Designing a minibinder for a winged helix-turn-helix regulator

The target is a winged helix-turn-helix transcriptional regulator from Stappiaceae, possibly just one domain of it. Its binding site is mostly helical and mixes charged side chains with nonpolar patches.

Target sequence: MTLPPPNVGVTMLIVDLARMLRRRFEAALSDVETGLTVGEARTLFYVWRMPGQRQAVLADAMYVEPMTLVGYLDSLEKAGLIKRCPDPSDKRAKLIELMPEADPLLESISVALEGVRTKALEGVTGEDRATLEHLLQNMKDSLFLQSANGKGK

Starting minibinder, 93 residues: SSSSMGKGFYRPHHSMFARRGLTPEDLEELKEIFDRLFELEQAAEDIERKLRLMATLYDLWDALFSAVESGDIERAREILREGRRRLEELERE

A model of the two together, with the target as the first chain:
Amino acid sequence: MTLPPPNVGVTMLIVDLARMLRRRFEAALSDVETGLTVGEARTLFYVWRMPGQRQAVLADAMYVEPMTLVGYLDSLEKAGLIKRCPDPSDKRAKLIELMPEADPLLESISVALEGVRTKALEGVTGEDRATLEHLLQNMKDSLFLQSANGKGK
Amino acid sequence: SSSSMGKGFYRPHHSMFARRGLTPEDLEELKEIFDRLFELEQAAEDIERKLRLMATLYDLWDALFSAVESGDIERAREILREGRRRLEELERE
Repeated sequence: MTLPPPNVGVTMLIVDLARMLRRRFEAALSDVETGLTVGEARTLFYVWRMPGQRQAVLADAMYVEPMTLVGYLDSLEKAGLIKRCPDPSDKRAKLIELMPEADPLLESISVALEGVRTKALEGVTGEDRATLEHLLQNMKDSLFLQSANGKGK
Repeated sequence: SSSSMGKGFYRPHHSMFARRGLTPEDLEELKEIFDRLFELEQAAEDIERKLRLMATLYDLWDALFSAVESGDIERAREILREGRRRLEELERE
């Protein structure tokens, strides 16, 4: 009989849940009739959540390669759903903005993604959800400080 | 730089409910309730109070999403009224 490794339960659950949730979110996006690929729909959702952000910030938040994101943004701009504008504070950078034509698609996408979240959190009270989020945020901050040195202040 | 946007709780966005049967007035009420709950959470120094404020927001959000998904707009408006009453109670603490 091998002894279980210490502290594996919580961290392995987080890894497993991340994979499970990602698959459920992708399936939900695939089922919504938007005319967009899963990657494009996901990108549009992130642009909506992070309005007026630089492309690099968006790529980092989405955990995608910058060139992959460029492809998604090109498709979305061609479809009239976003635009790229010069950053007033740095003319070399572009900010990503939603176009009003994206609103109906985002409503459908958002509802579908919320359905996944609701099912995943079924039976979890608002109190437990708030506590869980607080603890997970603390873990993220700790890991960021250990990796980034000086960025967590 | 972080997807968590630094310290603080995830803030759901009320515009998700656009064109789901709620009037523009209902959406503005929802926005105001959430904005004031977040303001209270940001101002609170006590973690217990922060958690209660966010728990209130999450319970309201889940109830509202369920009502809107089922098409029960009368129920959704009742939930908004309850949310307003609860907010005013929390503001007096």

Every structure and outcome here is a computed prediction, untested by experiment. Each mutant is made from and compared with the working design, the best one so far.

Q: Binder Arg20, in helix 1, rests on target Val111, and Ile47, in helix 3, on target His134. Is R20F/I47V predicted to be favourable or unfavourable for binding?

A: Unfavourable. The mutant has no reliable modelled pose. Losing a charge at 20 or shortening the side chain at 47 could be responsible, but neither is tested alone.

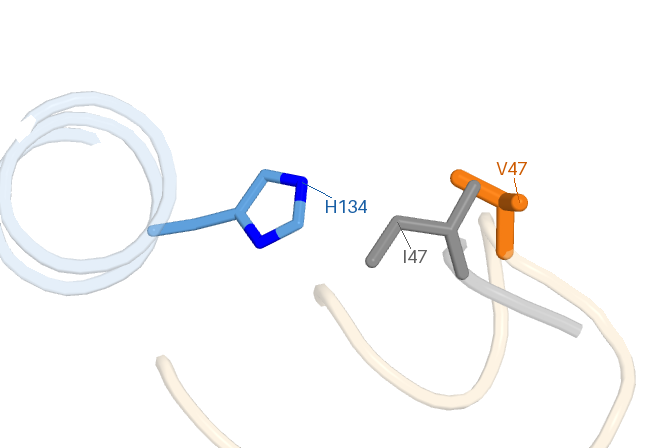
I47V laid onto the earlier pose near target His134, with the old side chain gray, the new one orange and target residues blue. Dashes in these pictures mark polar contacts in a single prediction; the text counts only contacts that most of the models share.

Q: Binder Ile47 lies against target His134. True or false: I47L is expected to boost affinity.

A: True, predicted affinity goes up, and Leu47 enters the working design. It touches the same histidine, so the contacts alone do not explain the gain. Leucine branches farther from the backbone and may suit the helix better.

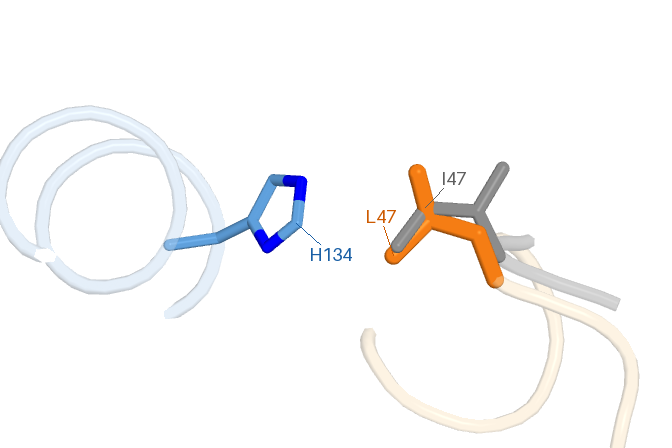
I47L beside target His134.

Q: Binder Ser15, in helix 1, only grazes target Trp48 and Glu107. Does S15R make the modelled binder stick better?

A: No, predicted binding stays roughly where it was, so Ser15 remains. Arg15 meets target Pro104 and forms a salt bridge with Glu107. The pose shifts, adding contacts for binder Ser4, Pro12 and His13 but taking Phe9 off target Ala130, Glu133 and His134. Gains and losses may cancel.

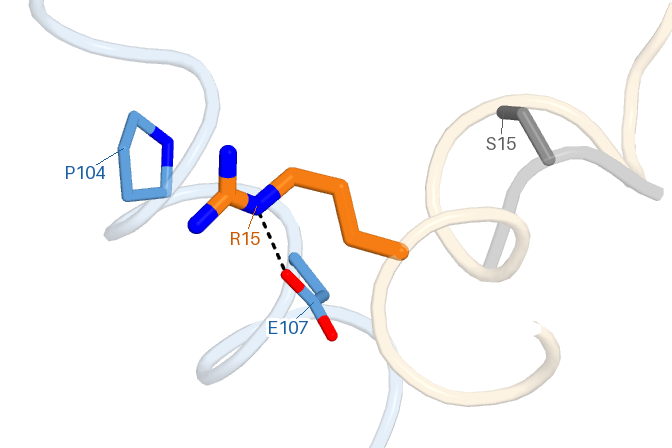
S15R with target Pro104 and Glu107, the old binder laid onto the new pose.

Q: Binder Phe65, in helix 3, covers target Glu114, Gly115 and Thr118. Which way does F65D shift predicted affinity?

A: Downward; affinity likely drops, and Phe65 stays. No dependable pose emerges. Aspartate removes a broad nonpolar surface and would put a negative charge near Glu114, both plausible costs.

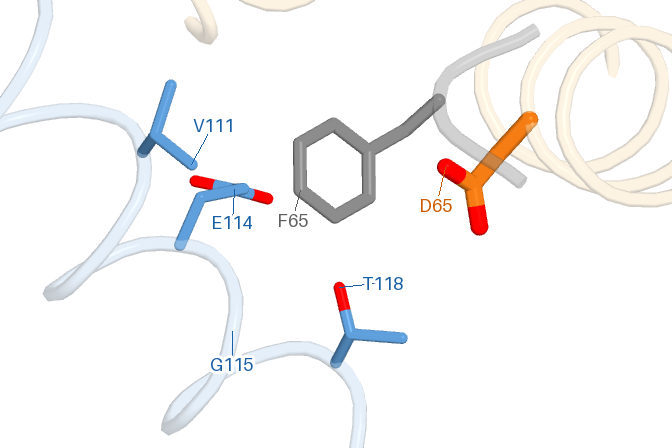
F65D with target Val111, Glu114, Gly115 and Thr118.

Q: Binder Met16, in helix 1, lies across target Ser110, Val111 and Glu114. In what direction, if any, would M16A move computed binding?

A: It stays about level in the prediction, and Met16 is kept. Ala16 reaches only Glu114, while binder Ser15 gains a hydrogen bond to target Ser110. Methionine's extra contacts seem dispensable or easily compensated.

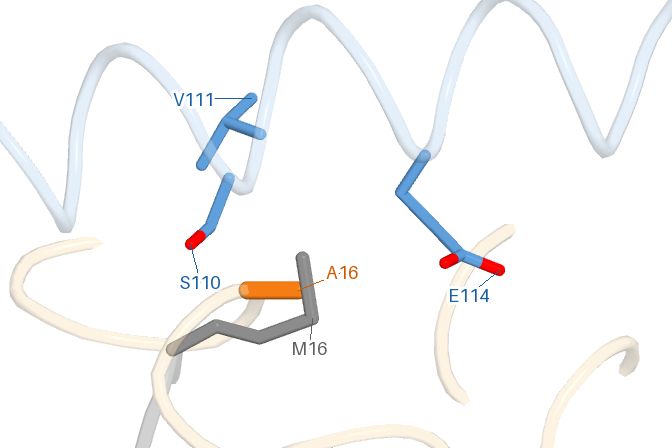
M16A with target Ser110, Val111 and Glu114.

Q: In binder helix 1, Arg11 has no lasting target contact, while Arg19 forms a salt bridge with target Glu107. Is R11P/R19M expected to be favourable or unfavourable for binding?

A: Unfavourable, so both arginines stay. Neither new residue holds a steady contact. In a shifted pose, binder Phe17 meets target Glu107 and Ala18 meets Glu114, while Phe9 loses its packing. The missing salt bridge may matter, but proline could also disturb the helix.

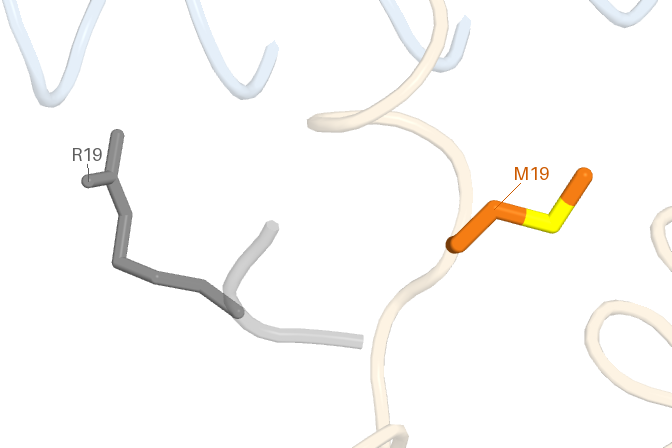
R19M, with the old binder laid onto the new pose and no target residue near enough to draw.

Q: Binder Trp61, in helix 3, both packs against and hydrogen-bonds to target Glu114. True or false: W61M would raise predicted affinity.

A: False; predicted affinity goes down, and Trp61 remains. Met61 merely brushes target Glu114 and Arg129. Binder His13 also loses target Trp48, and Met16 loses Ser110 and Val111. The tryptophan probably helps seat both helices, offering a rigid ring and a hydrogen-bond donor that methionine lacks.

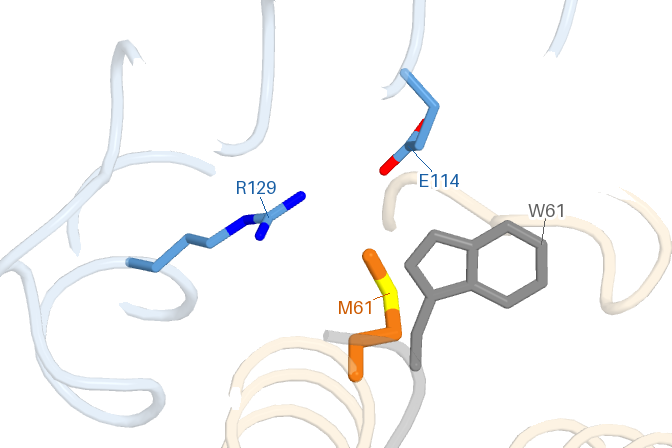
W61M with target Glu114 and Arg129.

Q: Binder Ala55, in helix 3, sits against target Gly126 and Glu127. Is A55G expected to make the binder stick better?

A: Yes, it improves predicted binding, and Gly55 is carried forward. Glycine hardly touches those residues or Ala130, but binder Tyr58 now reaches target Gly126. Removing the methyl group may let the helices settle closer, outweighing glycine's usual cost to helix stability.

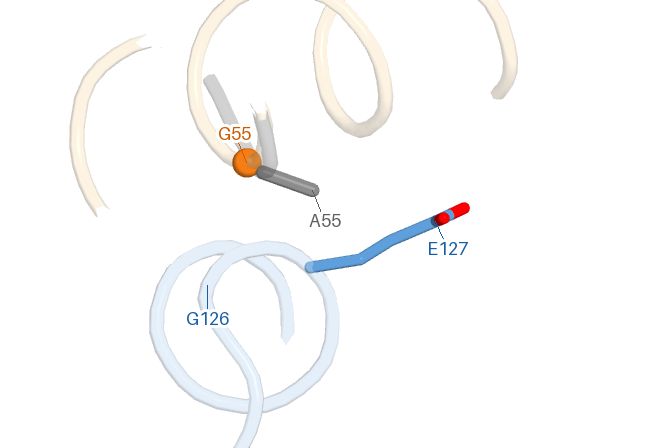
A55G with target Gly126 and Glu127.

Q: Binder Met5, in the opening loop, has no consistent target contact, and Met16 touches target Ser110, Val111 and Glu114. Which way is M5F/M16Y predicted to shift affinity?

A: Sharply downward; affinity likely drops a long way, and the pair is discarded. The binder takes a different pose, with Phe5 on target Leu95 and Tyr16 on Trp48. The new rings may encourage a poorer arrangement, though neither can be blamed individually.

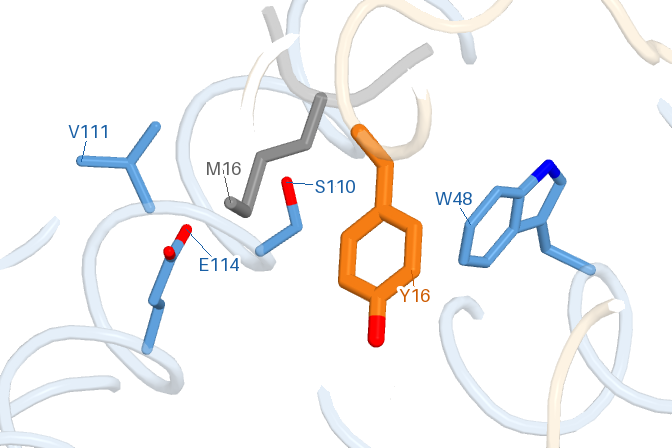
M16Y with target Trp48, Ser110, Val111 and Glu114.

Q: Binder His13, in helix 1, leans on target Trp48. In what direction, if any, would H13F move modelled binding?

A: Upward, by prediction, and Phe13 joins the working design. The pose shifts, placing the ring on target Ser110, Val111 and Glu114, whose nonpolar portions probably suit phenylalanine better than histidine. Binder Pro12 takes over Trp48, the Met16 backbone hydrogen-bonds to target Glu107, and Tyr58 packs against target Glu133. Binder Phe9 again loses its contacts, so they appear not to be essential.

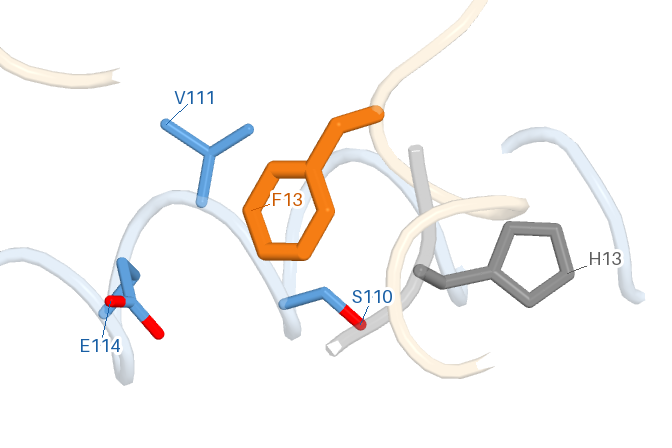
H13F with target Ser110, Val111 and Glu114, the old binder laid onto the new pose.

Q: Binder Phe65 now rests on target Glu114. Is F65W favourable or unfavourable for predicted binding?

A: Neither; it looks neutral, and Phe65 is retained. Trp65 touches target Val111 as well as Glu114. Either aromatic ring seems to provide enough cover.

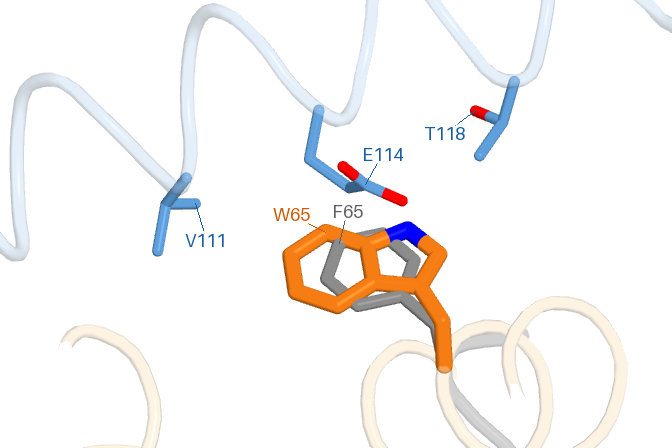
F65W with target Val111, Glu114 and Thr118.

Q: Binder Gly55 makes only glancing contact with target Gly126, Glu127 and Ala130. True or false: G55S should boost computed affinity.

A: False; computed affinity falls, so Gly55 stays. Ser55 packs against target Glu127 and hydrogen-bonds to its backbone, and binder Leu51 gains target His134. However, binder Tyr58 loses its packing on target Gly126 and Glu133. As with alanine, even a small side chain seems to obstruct the fit.

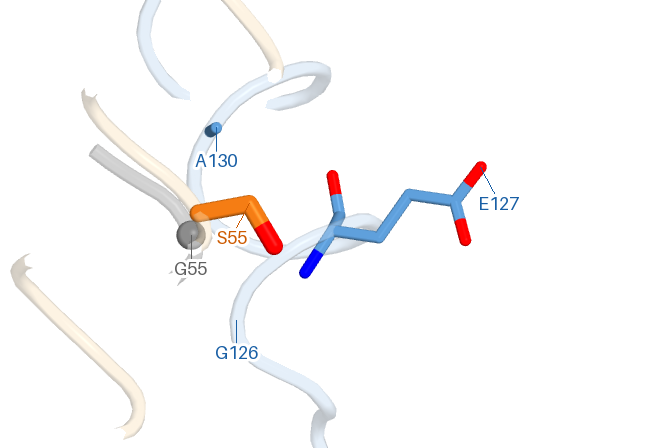
G55S with target Gly126, Glu127 and Ala130.

Q: Binder Ser3, in the opening loop, just skims target Glu133. Does S3D make the binder stick better in the prediction?

A: No, predicted binding is about the same, and Ser3 is kept. Asp3 makes no persistent contact, suggesting that this side chain contributes little.

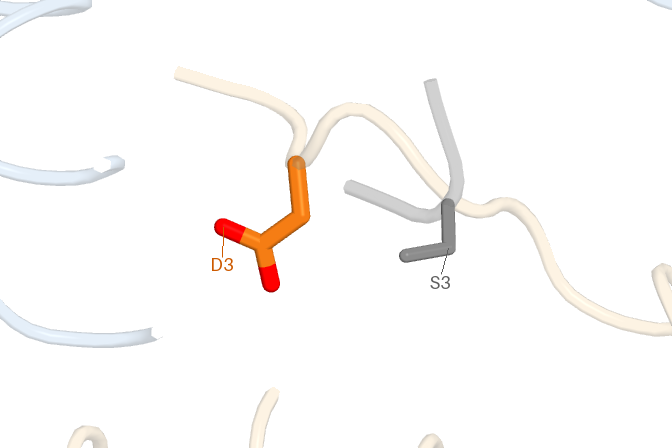
S3D, with the old binder laid onto the new pose and no target residue near enough to draw.

Q: Binder Met16 hydrogen-bonds through its backbone to target Glu107, and Met54, in helix 3, scarcely reaches target Ala130. Which way does M16Y/M54K shift expected affinity?

A: Upward; affinity likely rises, and both substitutions are adopted. Tyr16 lies against target Glu107 and Val111, while Lys54 packs on Ala130 and forms a salt bridge with Glu133. Added ring packing and charge pairing could each help, and the credit cannot be divided. Tyr16 also appeared in the much poorer M5F/M16Y mutant, so its partner substitution or the presence of Phe13 may matter.

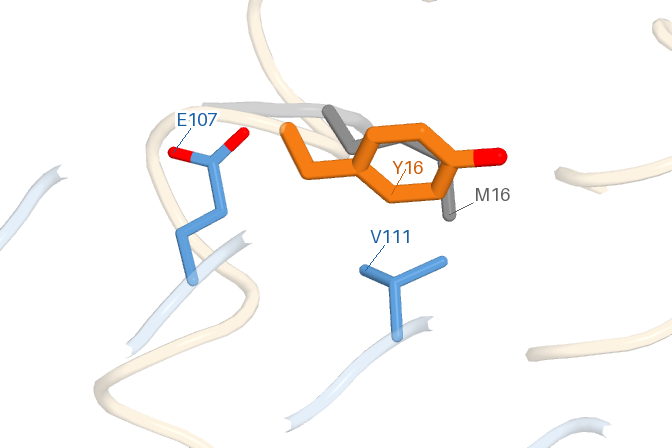
M16Y with target Glu107 and Val111.

Q: Binder Trp61 still packs against and hydrogen-bonds to target Glu114. In what direction, if any, would W61F move predicted binding?

A: Downward, in the prediction, so Trp61 stays. Phe61 keeps the packing and binder Phe65 gains target Val111, but the hydrogen bond disappears. Together with W61M, this suggests that tryptophan's ring NH, and perhaps its size, matters.

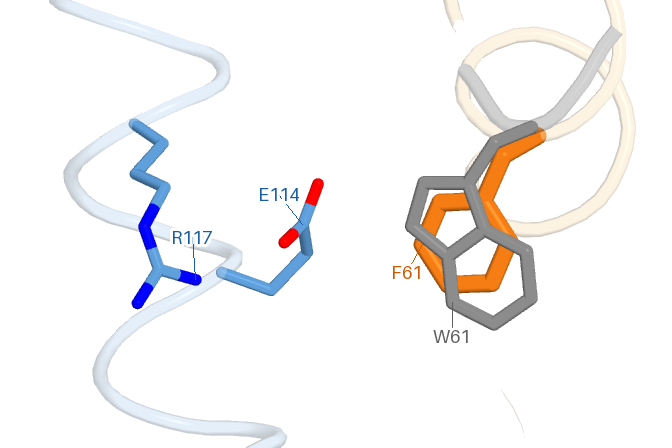
W61F with target Glu114 and Arg117.

The best design overall carries H13F/M16Y/I47L/M54K/A55G. It is predicted to bind far better than the start, with a confidently modelled interface.

Final sequence: SSSSMGKGFYRPFHSYFARRGLTPEDLEELKEIFDRLFELEQAAEDLERKLRLKGTLYDLWDALFSAVESGDIERAREILREGRRRLEELERE

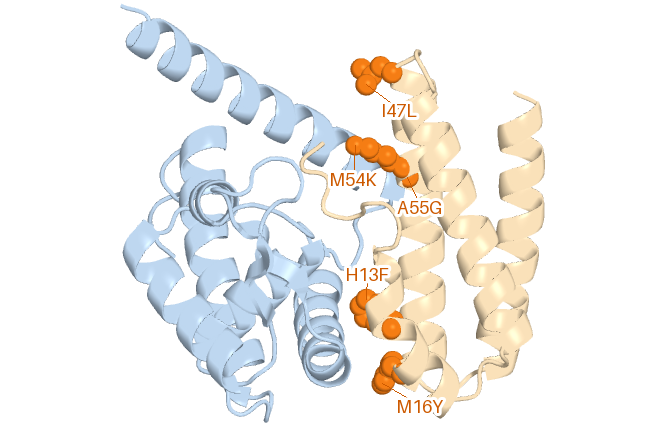
The final complex, with the target pale blue, the binder pale orange and side chains that differ from the start as orange spheres.

The predictions favour aromatic cover for the target helix around Val111 and Glu114. That means phenylalanine at binder position 13, tryptophan at 61 to pack and donate a hydrogen bond, and phenylalanine or tryptophan at 65. Tyrosine at 16 fits too, though its benefit is seen only together with Lys54. Nearby, binder Pro12 rests on target Trp48 and Leu106, and Arg19 pairs with Glu107.

Along the target helix from Gly126 to His134, the predictions favour a close fit, with leucine at binder position 47, glycine at 55 apparently making room for Tyr58, and lysine at 54 facing Glu133. Binder Leu51 and Tyr58 cover target Ala130, Asp59 hydrogen-bonds to the Gly126 backbone, and Asp62 pairs with Arg117 and Arg129 despite lying near Glu114, although none of these four binder residues is varied.

The predictions argue against aspartate at binder position 65, methionine or phenylalanine at 61, and even alanine or serine at 55. An added contact is not enough in itself: it seems to help only when the rest of the interface stays well seated.